Target, phosphoglycolate phosphatase from Pseudomonadota: MTRIVFDLDGTLIDSAADVQGIANALLPPDQPPLTLAETRAFMGEGVPTFLQRMIAARGLDPEGYDTLHKGFLARYDTAVGQTTAYPGVAETLESLRAAGHRLGVCTNKPARPARAVLAHLGLAEYFDVMLGGDSLPQRKPDPAPLLAILANLGDTHALYVGDSETDAATAHAAAVPFLLFTEGYPKGPAEAIDCAGRFSRFAELPDLVAELG

Starting antibody Fv: VH: DVQLQESGPSLVKPSQTLSLTCSVTGDFSKDEPWSWIRKFPGNRLEYMGYVFNETFTNYNPSLKSRISITRDTSKNQYYLDLNSVTTEDTATYYCANGILKYWGQGTLVTVSA VL: DIVLTQSPATLSVTPGNSVSLSCRASQSVGFNLHWYQQKSHESPRLLIKYRKQRASGIPSRFSGSGSGTDFTLSINSVETEDFGMYFCQQNVNRRFTFGGGTKLEIK

Structure prediction before any mutation:
């Protein structure tokens, strides 16, 4: 039995299209809309960091940040219509629970939109614990949210599954082995990310967990 | 590539504080923990602890009352302070990153009267 | 703390022969076991991470195996540059410990 904690955006779900829609609804109409690639590049480190990157990329007035932040959060809870789980996620989560593993979610996405999207996709019931980016004063790459989730899941061996440099840094700071999903939203070369294992399809994950366990 | 270099005194008297600096250069992420490890005479390695940020550290419990590991990200420097040293603290001291992939060259510190 | 016991303490070998170095943990570390080499006057060098994964630039003659409490570092056809100290290390629950080391020396 292993405690397995997952990142959400770019790991369990492909949510960039919905985030892109929110960001483009907030941009002034004379600004180029964010591309999907830009949106992915800005994601992963929480809403404040996303907005700061958007402001910098479009030369927006930094004093407008609070208005953008409020507008973003107001839209985030319902922006689920273009989000899908990556192929094989539901089946993999079921397989891991059937093998006796306990599962959690550690995301920099705020807790309410995280619960909304997990419920929308029928994935919420697989997880015993979830913390969002606003659940604690610290967010990833600080290890505190990952460690808090792990404490609630028991005291067995632990694994952290994510897609990005932020996830790897979180796992390293927590001294938890990191498994990299290679088809998410890394900022740089995925090959440069230090991890205990890599996978490109969720169907591979149960065997990887068993081999590592 | 990442380069780590320890600096500080090579000789410290008993009851004093041992203070070492790790200077880091190259292409590295500041969002990583940074560790101190020491090797005693006789080749025994002891993990001392790491610092991640100002509020998150992880110390070997046997050293917890005497150790402080801190950082200054503006200088890319990581510091070890070990209080109230004895001759048993004579060792080669290394800094390393949190996954212990990159190590400094090490610096020998002798504690003697 | 999890105690890592390495054996033998010293291993004398003629270059070209193969050797196995043992690391036994006092309780299960799962796959969270790593191997380091330290040659004379050098810093430790990561060889094997997570039981069996060679670090970048490590020759294929090095391999790791085992799980849980019993782990082995194997060196197939030892070369003269391989002599030195070998350490295992674990960090389960953020409690990092090292084994006592095995000295690999020329026969």
């Amino acid at each position: 039995m292993t405690r397995i904690v997952f990142d959400l955006d770019g790991t369990l779900i492909d949510s960039a299209a919905d985030v892109q829609g929110i960001a483009n609804a907030l941009l002034p109409p004379d600004q180029p809309p964010l591309t999907l690639a830009e949106t992915r590049a800005f994601m992963g480190e929480g809403v404040p960091t996303f907005l700061q990157r958007m402001i910098a990329a479009r030369g927006l007035d930094p004093e407008g940040y609070d208005t953008l932040h409020k507008g973003f959060l107001a839209r985030y809870d319902t922006a689920v219509g273009q989000t899908t789980a990556y192929p094989g996620v539901a089946e993999t989560l079921e397989s891991l629970r059937a093998a006796g593993h306990r599962l959690g979610v550690c995301t920099n996405k705020p807790a309410r939109p995280a619960r909304a999207v997990l419920a929308h996709l029928g994935l919420a019931e697989y997880f015993d614990v979830m913390l969002g980016g606003d659940s604690l004063p610290q967010r990833k790459p600080d290890p505190a949210p990952l460690l808090a989730i792990l404490a609630n899941l028991g005291d067995t061996h632990a694994l952290y599954v994510g897609d990005s440099e932020t996830d790897a840094a979180t796992a390293h700071a927590a001294a938890v082995p990191f498994l990299l999903f290679t088809e998410g939203y890394p900022k740089g070369p995925a090959e440069a990310i230090d991890c205990a294992g890599r996978f490109s399809r969720f169907a591979e994950l149960p065997d990887l967990v068993a081999e590592l366990g | 590539d990442v380069q780590l270099q320890e600096s500080g005194p090579s000789l410290v008297k008993p009851s004093q504080t041992l203070s070492l600096t790790c200077s880091v250069t190259g292409d590295f992420s500041k969002d990583e923990p940074w560790s101190w490890i020491r090797k005693f005479p006789g080749n025994r390695l002891e993990y001392m602890g790491y610092v991640f940020n100002e509020t998150f550290t992880n110390y070997n419990p046997s050293l917890k009352s005497r150790i402080s590991i801190t950082r200054d990200t503006s200088k890319n420097q990581y510091y070890l302070d070990l209080n109230s040293v004895t001759t048993e603290d004579t060792a080669t001291y290394y800094c390393a990153n949190g996954i212990l992939k990159y190590w400094g060259q090490g610096t020998l510190v002798t504690v003697s009267a | 703390d999890i105690v890592l016991t390495q054996s033998p303490a010293t291993l004398s070998v003629t270059p070209g022969n193969s050797v196995s170095l043992s690391c036994r943990a006092s309780q299960s570390v799962g796959f969270n076991l790593h191997w380091y080499q330290q040659k004379s006057h050098e810093s430790p060098r990561l060889l094997i991470k997570y039981r069996k994964q060679r670090a970048s630039g490590i020759p294929s003659r090095f391999s790791g195996s085992g799980s849980g409490t019993d782990f082995t570092l194997s060196i197939n056809s030892v070369e003269t540059e391989d002599f030195g100290m070998y350490f295992c290390q674990q960090n389960v629950n953020r409690r990092f410990t090292f084994g006592g080391g095995t000295k690999l020396e020329i026969k």

The site takes in the target's stretch from Pro141 to Leu147, the helix end and loop from His172 to Pro177, the segment from Asp194 to Ala196, and the C-terminal Glu211 and Leu212, with His157 and Leu159 alongside. Much of it is made of proline, alanine and leucine, with acidic residues scattered among them.

Antibody residues carry H: for the heavy chain or L: for the light chain and are numbered sequentially along each chain. Residues without a prefix belong to the target. Every structure and every effect on binding described here comes from computer prediction, not from experiment. Each mutant is built on the running best and compared with it.

What happens when H:p.Thr57Ala in CDR-H2 is combined with L:p.Val29Ile and L:p.Asn32Val in CDR-L1?

The mutant outperforms the starting design in silico and becomes the running best, so all three mutations are carried forward. H:57 has no stable contact with the target in either form, while L:29 only grazes His157 and L:32 only grazes Pro177, both before and after. L:Ser28 even loses its hydrogen bond to His157. The contacts do not explain the gain, and no single mutation can be credited.

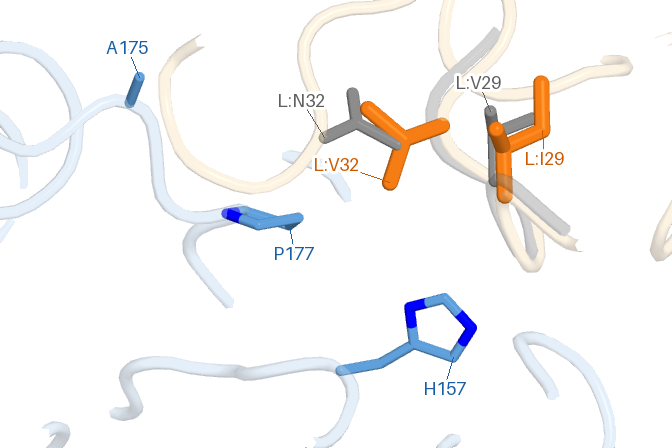
L:p.Asn32Val and L:p.Val29Ile near His157, Ala175 and Pro177, with old side chains in gray, new ones in orange and target residues in blue. Throughout, dashed lines are the polar contacts of just the one model drawn; only those that persist from model to model count as bonds in the text.

How does L:p.Phe31Tyr in CDR-L1 fare?

It underperforms the running best by a wide margin in silico. L:Phe31 lies against a nonpolar patch formed by Leu159, Pro177, Ala196 and Leu212. Tyrosine keeps most of this patch but gives up Ala196 and reaches Gly213, and H:Pro33 comes away from His172. The added hydroxyl probably suits these greasy surroundings poorly and shifts the fit.

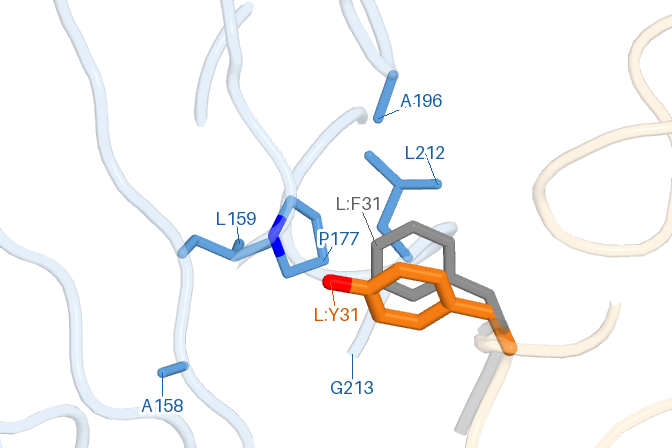
L:p.Phe31Tyr among Leu159, Pro177, Ala196, Leu212 and Gly213.

What does L:p.Tyr50Thr do in CDR-L2?

In silico it underperforms heavily. The L:Tyr50 ring rests against Pro177 and Ala196, and with threonine in its place the antibody can no longer be positioned reliably on the target. Aromatic rings stack well on proline, and a short, branched side chain is probably unable to cover the same surface.

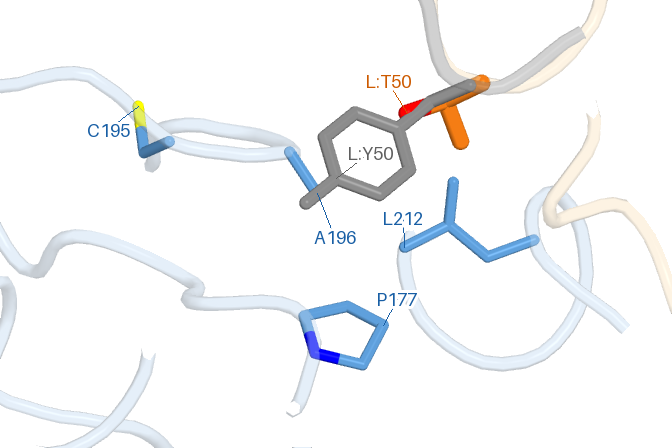
L:p.Tyr50Thr laid onto the earlier design's pose, near Pro177, Cys195, Ala196 and Leu212.

And H:p.Ile99Pro in CDR-H3?

This mutant greatly underperforms in the calculations. H:Ile99 leans on His172 and Asp194, whereas proline loses the histidine and only skims the aspartate. The salt bridge from H:Lys101 to Asp194 disappears, as does the hydrogen bond from L:Lys49 to the Cys195 backbone. Proline has less reach and constrains the main chain, and either property could unsettle this short loop.

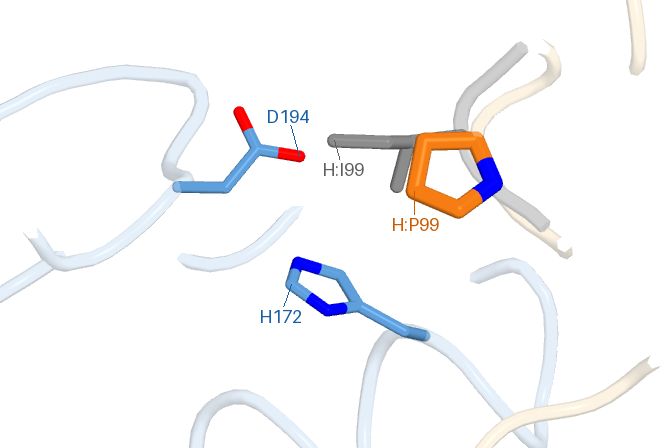
H:p.Ile99Pro beside His172 and Asp194.

What comes of L:p.Arg51Asn in CDR-L2 together with L:p.Arg94Tyr and L:p.Phe96Arg in CDR-L3?

The set underperforms badly in silico. In the running best, L:Arg51 hydrogen-bonds to the Glu211 backbone, L:Arg94 lies along Leu147, Ala174 and Ala175, and L:Phe96 covers Ala175. The mutant yields no trustworthy binding mode, so its new contacts are unknown. Putting a charge against Ala175 is a plausible liability, but the three effects cannot be separated.

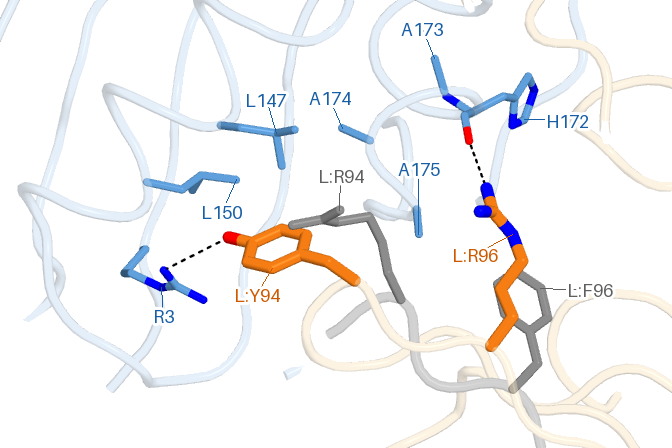
L:p.Arg94Tyr and L:p.Phe96Arg near Leu147, Ala173, Ala174 and Ala175.

How do H:p.Asp31Glu in CDR-H1, H:p.Phe56Asn in CDR-H2 and L:p.Gln53Pro in CDR-L2 perform together?

They leave the antibody underperforming by a long way in silico. H:Glu31 meets Pro141 just as the aspartate does. H:Asn56 keeps Pro143 and adds a hydrogen bond to Asp142, but lacks the phenylalanine's contact with Leu147. L:Pro53 cannot donate the hydrogen bond that glutamine makes to the Ala196 backbone, and L:Lys49 loses its bond to the Cys195 backbone. The new polar contact seems not to repay these losses.

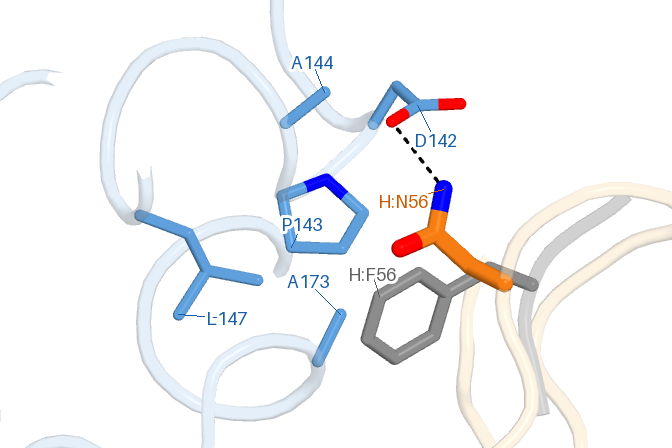
H:p.Phe56Asn near Asp142, Pro143 and Leu147.

What if H:p.Ile99Pro is accompanied by L:p.Gly30Ala and L:p.Val32Thr in CDR-L1?

The combination underperforms in silico. L:Ala30 turns the glycine's glancing contact with His157 into closer packing and a hydrogen bond from its own backbone, while L:Thr32 brushes Pro177 as valine does. H:Pro99 holds on to Asp194 this time, but His172 and the H:Lys101 salt bridge are again lost. The deficit is smaller than with proline alone, so the CDR-L1 pair may compensate in part.

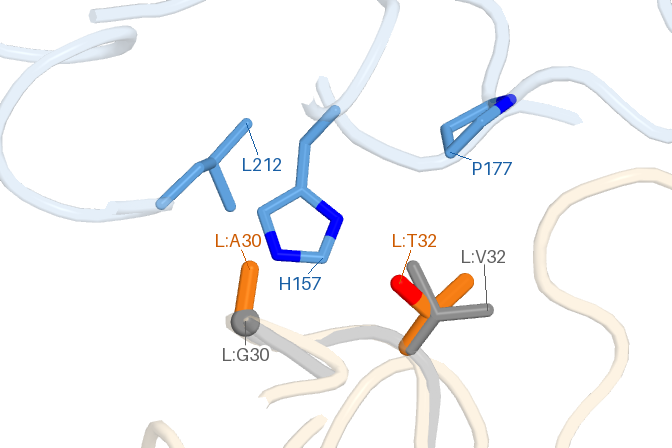
L:p.Gly30Ala and L:p.Val32Thr near His157, Pro177 and Leu212.

Where do H:p.Asp31Gly in CDR-H1, H:p.Phe52Tyr in CDR-H2 and L:p.Arg94Pro in CDR-L3 lead?

They lead to a mutant that sharply underperforms in silico. Beforehand, H:Asp31 meets Pro141, H:Phe52 nestles among Pro141, Asp142, Pro143 and Ala173, and L:Arg94 runs over Leu147, Ala174 and Ala175. Afterwards the placement of the antibody is too uncertain to read. Glycine removes a side chain, tyrosine adds a polar tip and proline stiffens a loop, and any of these could be responsible.

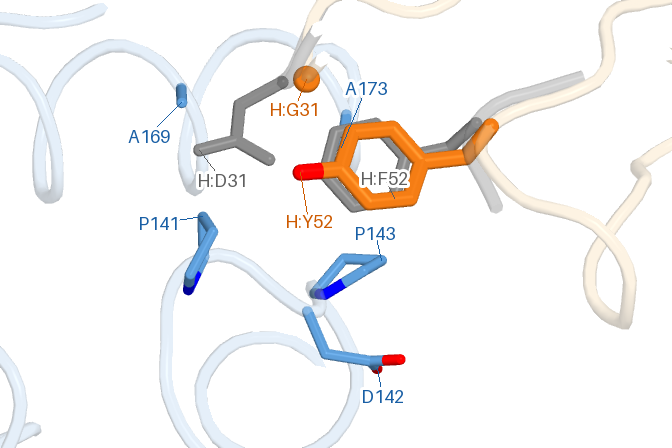
H:p.Phe52Tyr and H:p.Asp31Gly laid onto the earlier design's pose, near Pro141, Asp142, Pro143 and Ala173.

What is the effect of H:p.Ile99Leu in CDR-H3?

Leucine outperforms isoleucine in silico, and this mutant takes over as the running best, with the three earlier mutations retained. It stays against His172 but leaves Asp194, and H:Lys101 loses its salt bridge to that aspartate. Since the proline mutants lose the same bridge, contact with His172 looks like the more important feature. Leucine branches farther from the backbone and may sit more comfortably on the histidine ring, although the contacts alone do not show why it gains.

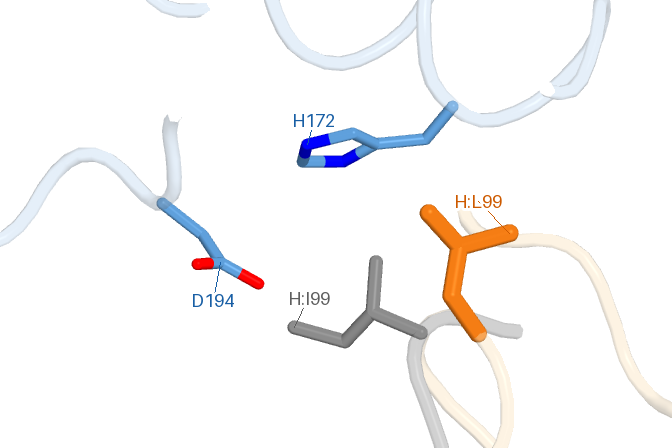
H:p.Ile99Leu beside His172 and Asp194.

How does the design respond to H:p.Tyr50Lys in CDR-H2?

It underperforms the running best severely in silico. H:Tyr50 both presses against Ala173 and hydrogen-bonds to its backbone, and with lysine no dependable complex emerges. Lysine can also donate hydrogen bonds, but it is flexible and charged, and probably cannot replace a flat ring that holds a hydroxyl in position.

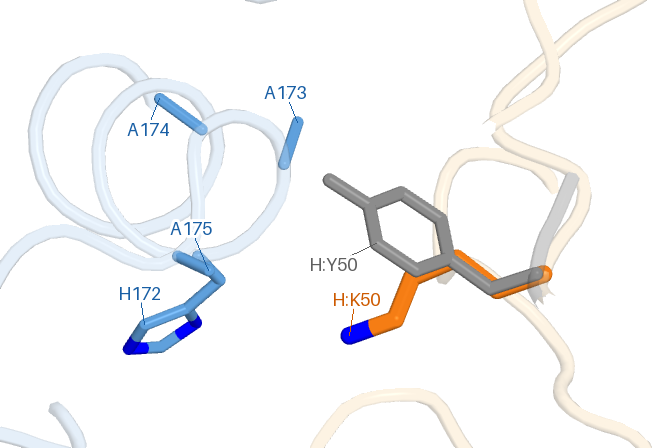
H:p.Tyr50Lys laid onto the earlier design's pose, near His172, Ala173, Ala174 and Ala175.

What about L:p.Phe31Glu in CDR-L1, L:p.Lys49Met in the framework and L:p.Asn91Asp in CDR-L3?

Computed performance drops steeply, with the trio underperforming the running best. In that design, L:Phe31 covers the nonpolar patch around Pro177, L:Lys49 forms a salt bridge with Asp194, and L:Asn91 sits at the edge of Ala175. The mutant has no well-defined position on the target. It brings acids to nonpolar surfaces and removes the partner of a target acid, all plausible costs, though their shares are unknown.

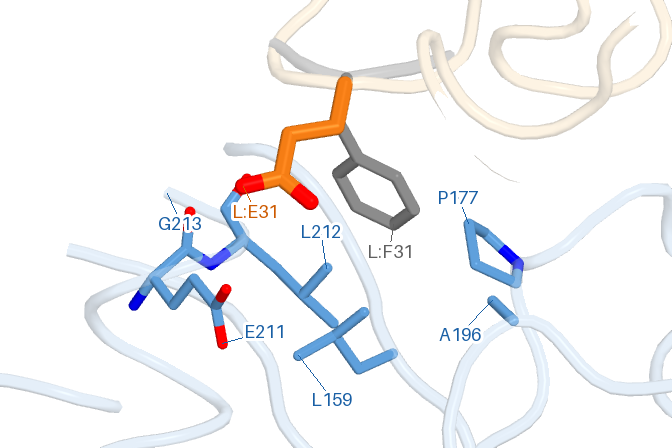
L:p.Phe31Glu laid onto the earlier design's pose, near Leu159, Pro177, Ala196 and Leu212.

What follows from H:p.Pro33Glu in CDR-H1, L:p.Phe31Met in CDR-L1 and L:p.Tyr50Asp in CDR-L2?

The resulting mutant underperforms by a large amount in silico. The mutations replace the proline that sits on His172 and Ala173, along with the two light-chain rings that share Pro177 and Ala196. The model cannot settle on a binding arrangement. Losing the L:Tyr50 ring is a likely contributor, given the result with threonine, but methionine at L:31 cannot be judged from this mixture.

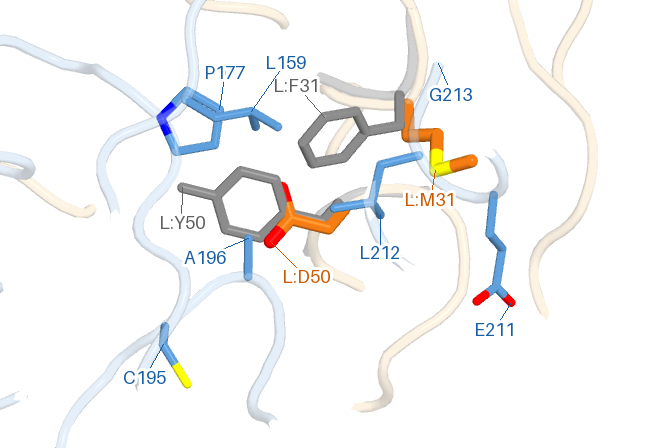
L:p.Phe31Met and L:p.Tyr50Asp laid onto the earlier design's pose, near Leu159, Pro177, Ala196 and Leu212.

How do H:p.Glu32Leu in CDR-H1, H:p.Phe52Trp in CDR-H2 and L:p.Gln53Met in CDR-L2 compare with the running best?

Together they underperform it in silico. H:32 remains on the fringe of His172, and H:Trp52 meets Pro141, Asp142, Pro143 and Ala173 just as phenylalanine does. L:Met53 lies against Cys195 and Ala196 but gives up the hydrogen bond to the Ala196 backbone. That bond is the most visible loss, although the larger ring or the changed charge could also matter.

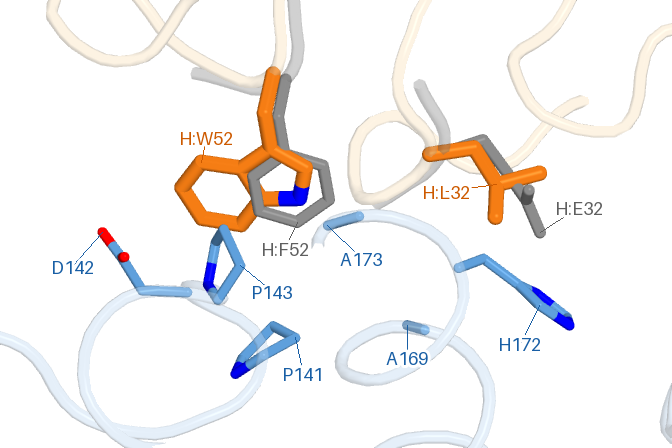
H:p.Phe52Trp and H:p.Glu32Leu near Pro141, Asp142, Pro143, His172 and Ala173.

What does L:p.Asn91Glu do in CDR-L3?

In silico, it underperforms by a wide gap. Asparagine and glutamate both make only slight contact with Ala175, so the visible changes lie elsewhere. L:Arg94 gains contact with Ala175, but H:Tyr50 no longer packs against Ala173 and L:Phe31 slips off Ala196. A negative charge here may be hard to accommodate and may disturb nearby packing.

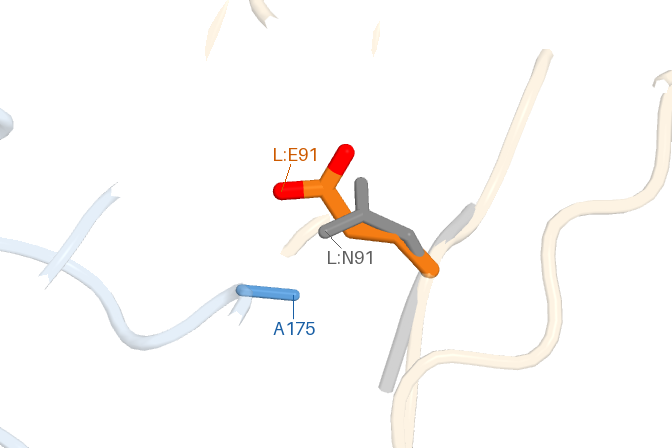
L:p.Asn91Glu beside Ala175.

How do H:p.Asp31Asn in CDR-H1, L:p.Arg51His in CDR-L2 and L:p.Asn91Tyr in CDR-L3 work out?

The mutant roughly matches the running best in silico and is not carried forward. H:Asn31 loosens the contact with Pro141 and just reaches Ala169, L:His51 drops the arginine's hydrogen bond to the Glu211 backbone, and H:Phe52 leaves Asp142. On the other side, L:Tyr91 settles against Ala175, H:Glu32 closes on His172, and the L:Ser28 backbone hydrogen-bonds to His157. Gains and losses may simply cancel.

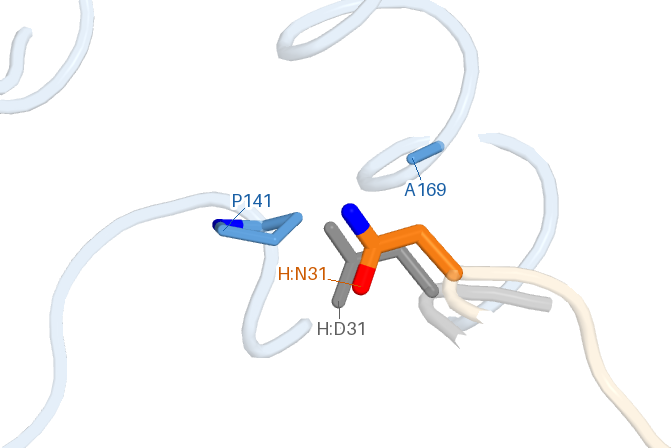
H:p.Asp31Asn near Pro141 and Ala169.

Which design is best overall?

It is the one carrying H:p.Thr57Ala, H:p.Ile99Leu, L:p.Val29Ile and L:p.Asn32Val. It far outperforms the starting design in silico, and its interface is predicted with confidence.

Its sequence: VH: DVQLQESGPSLVKPSQTLSLTCSVTGDFSKDEPWSWIRKFPGNRLEYMGYVFNETFANYNPSLKSRISITRDTSKNQYYLDLNSVTTEDTATYYCANGLLKYWGQGTLVTVSA VL: DIVLTQSPATLSVTPGNSVSLSCRASQSIGFVLHWYQQKSHESPRLLIKYRKQRASGIPSRFSGSGSGTDFTLSINSVETEDFGMYFCQQNVNRRFTFGGGTKLEIK

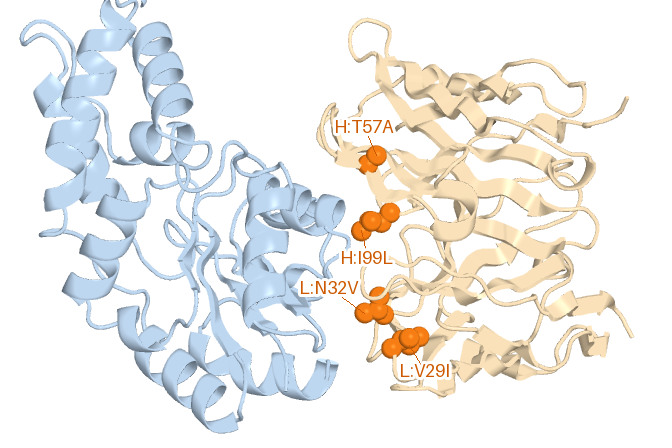
The whole final complex, with the target in pale blue, the antibody in pale orange and the side chains that differ from the start as orange spheres.

What does this target want from a binder?

The predictions favor aromatic rings over its nonpolar surfaces. Single mutations give the firmest support to L:Phe31 on the patch around Leu159, Pro177 and Leu212, L:Tyr50 on Pro177 and Ala196, and H:Tyr50 on Ala173, where it also bonds to the backbone. At H:99 they favor an aliphatic side chain that reaches His172, with leucine the best of those tried.

H:Pro33, H:Phe52, H:Phe56, L:Arg94 and L:Phe96 supply further packing, but are changed only in combinations, so their individual worth is less certain. Polar contacts complete the modelled interface: H:Asn53 to Asp142, L:Lys49 to Asp194, L:Lys52 to Glu211, and L:Gln53 and L:Arg51 to the target's backbone. The L:Arg51 bond and the H:Lys101 salt bridge can each be lost without a net predicted cost when other changes accompany the loss.

The predictions argue against a hydroxyl on the L:31 ring, a small side chain at L:50, lysine at H:50, proline at H:99 and an acid at L:91. More broadly, they favor keeping the existing nonpolar packing over trading it for new polar or charged groups.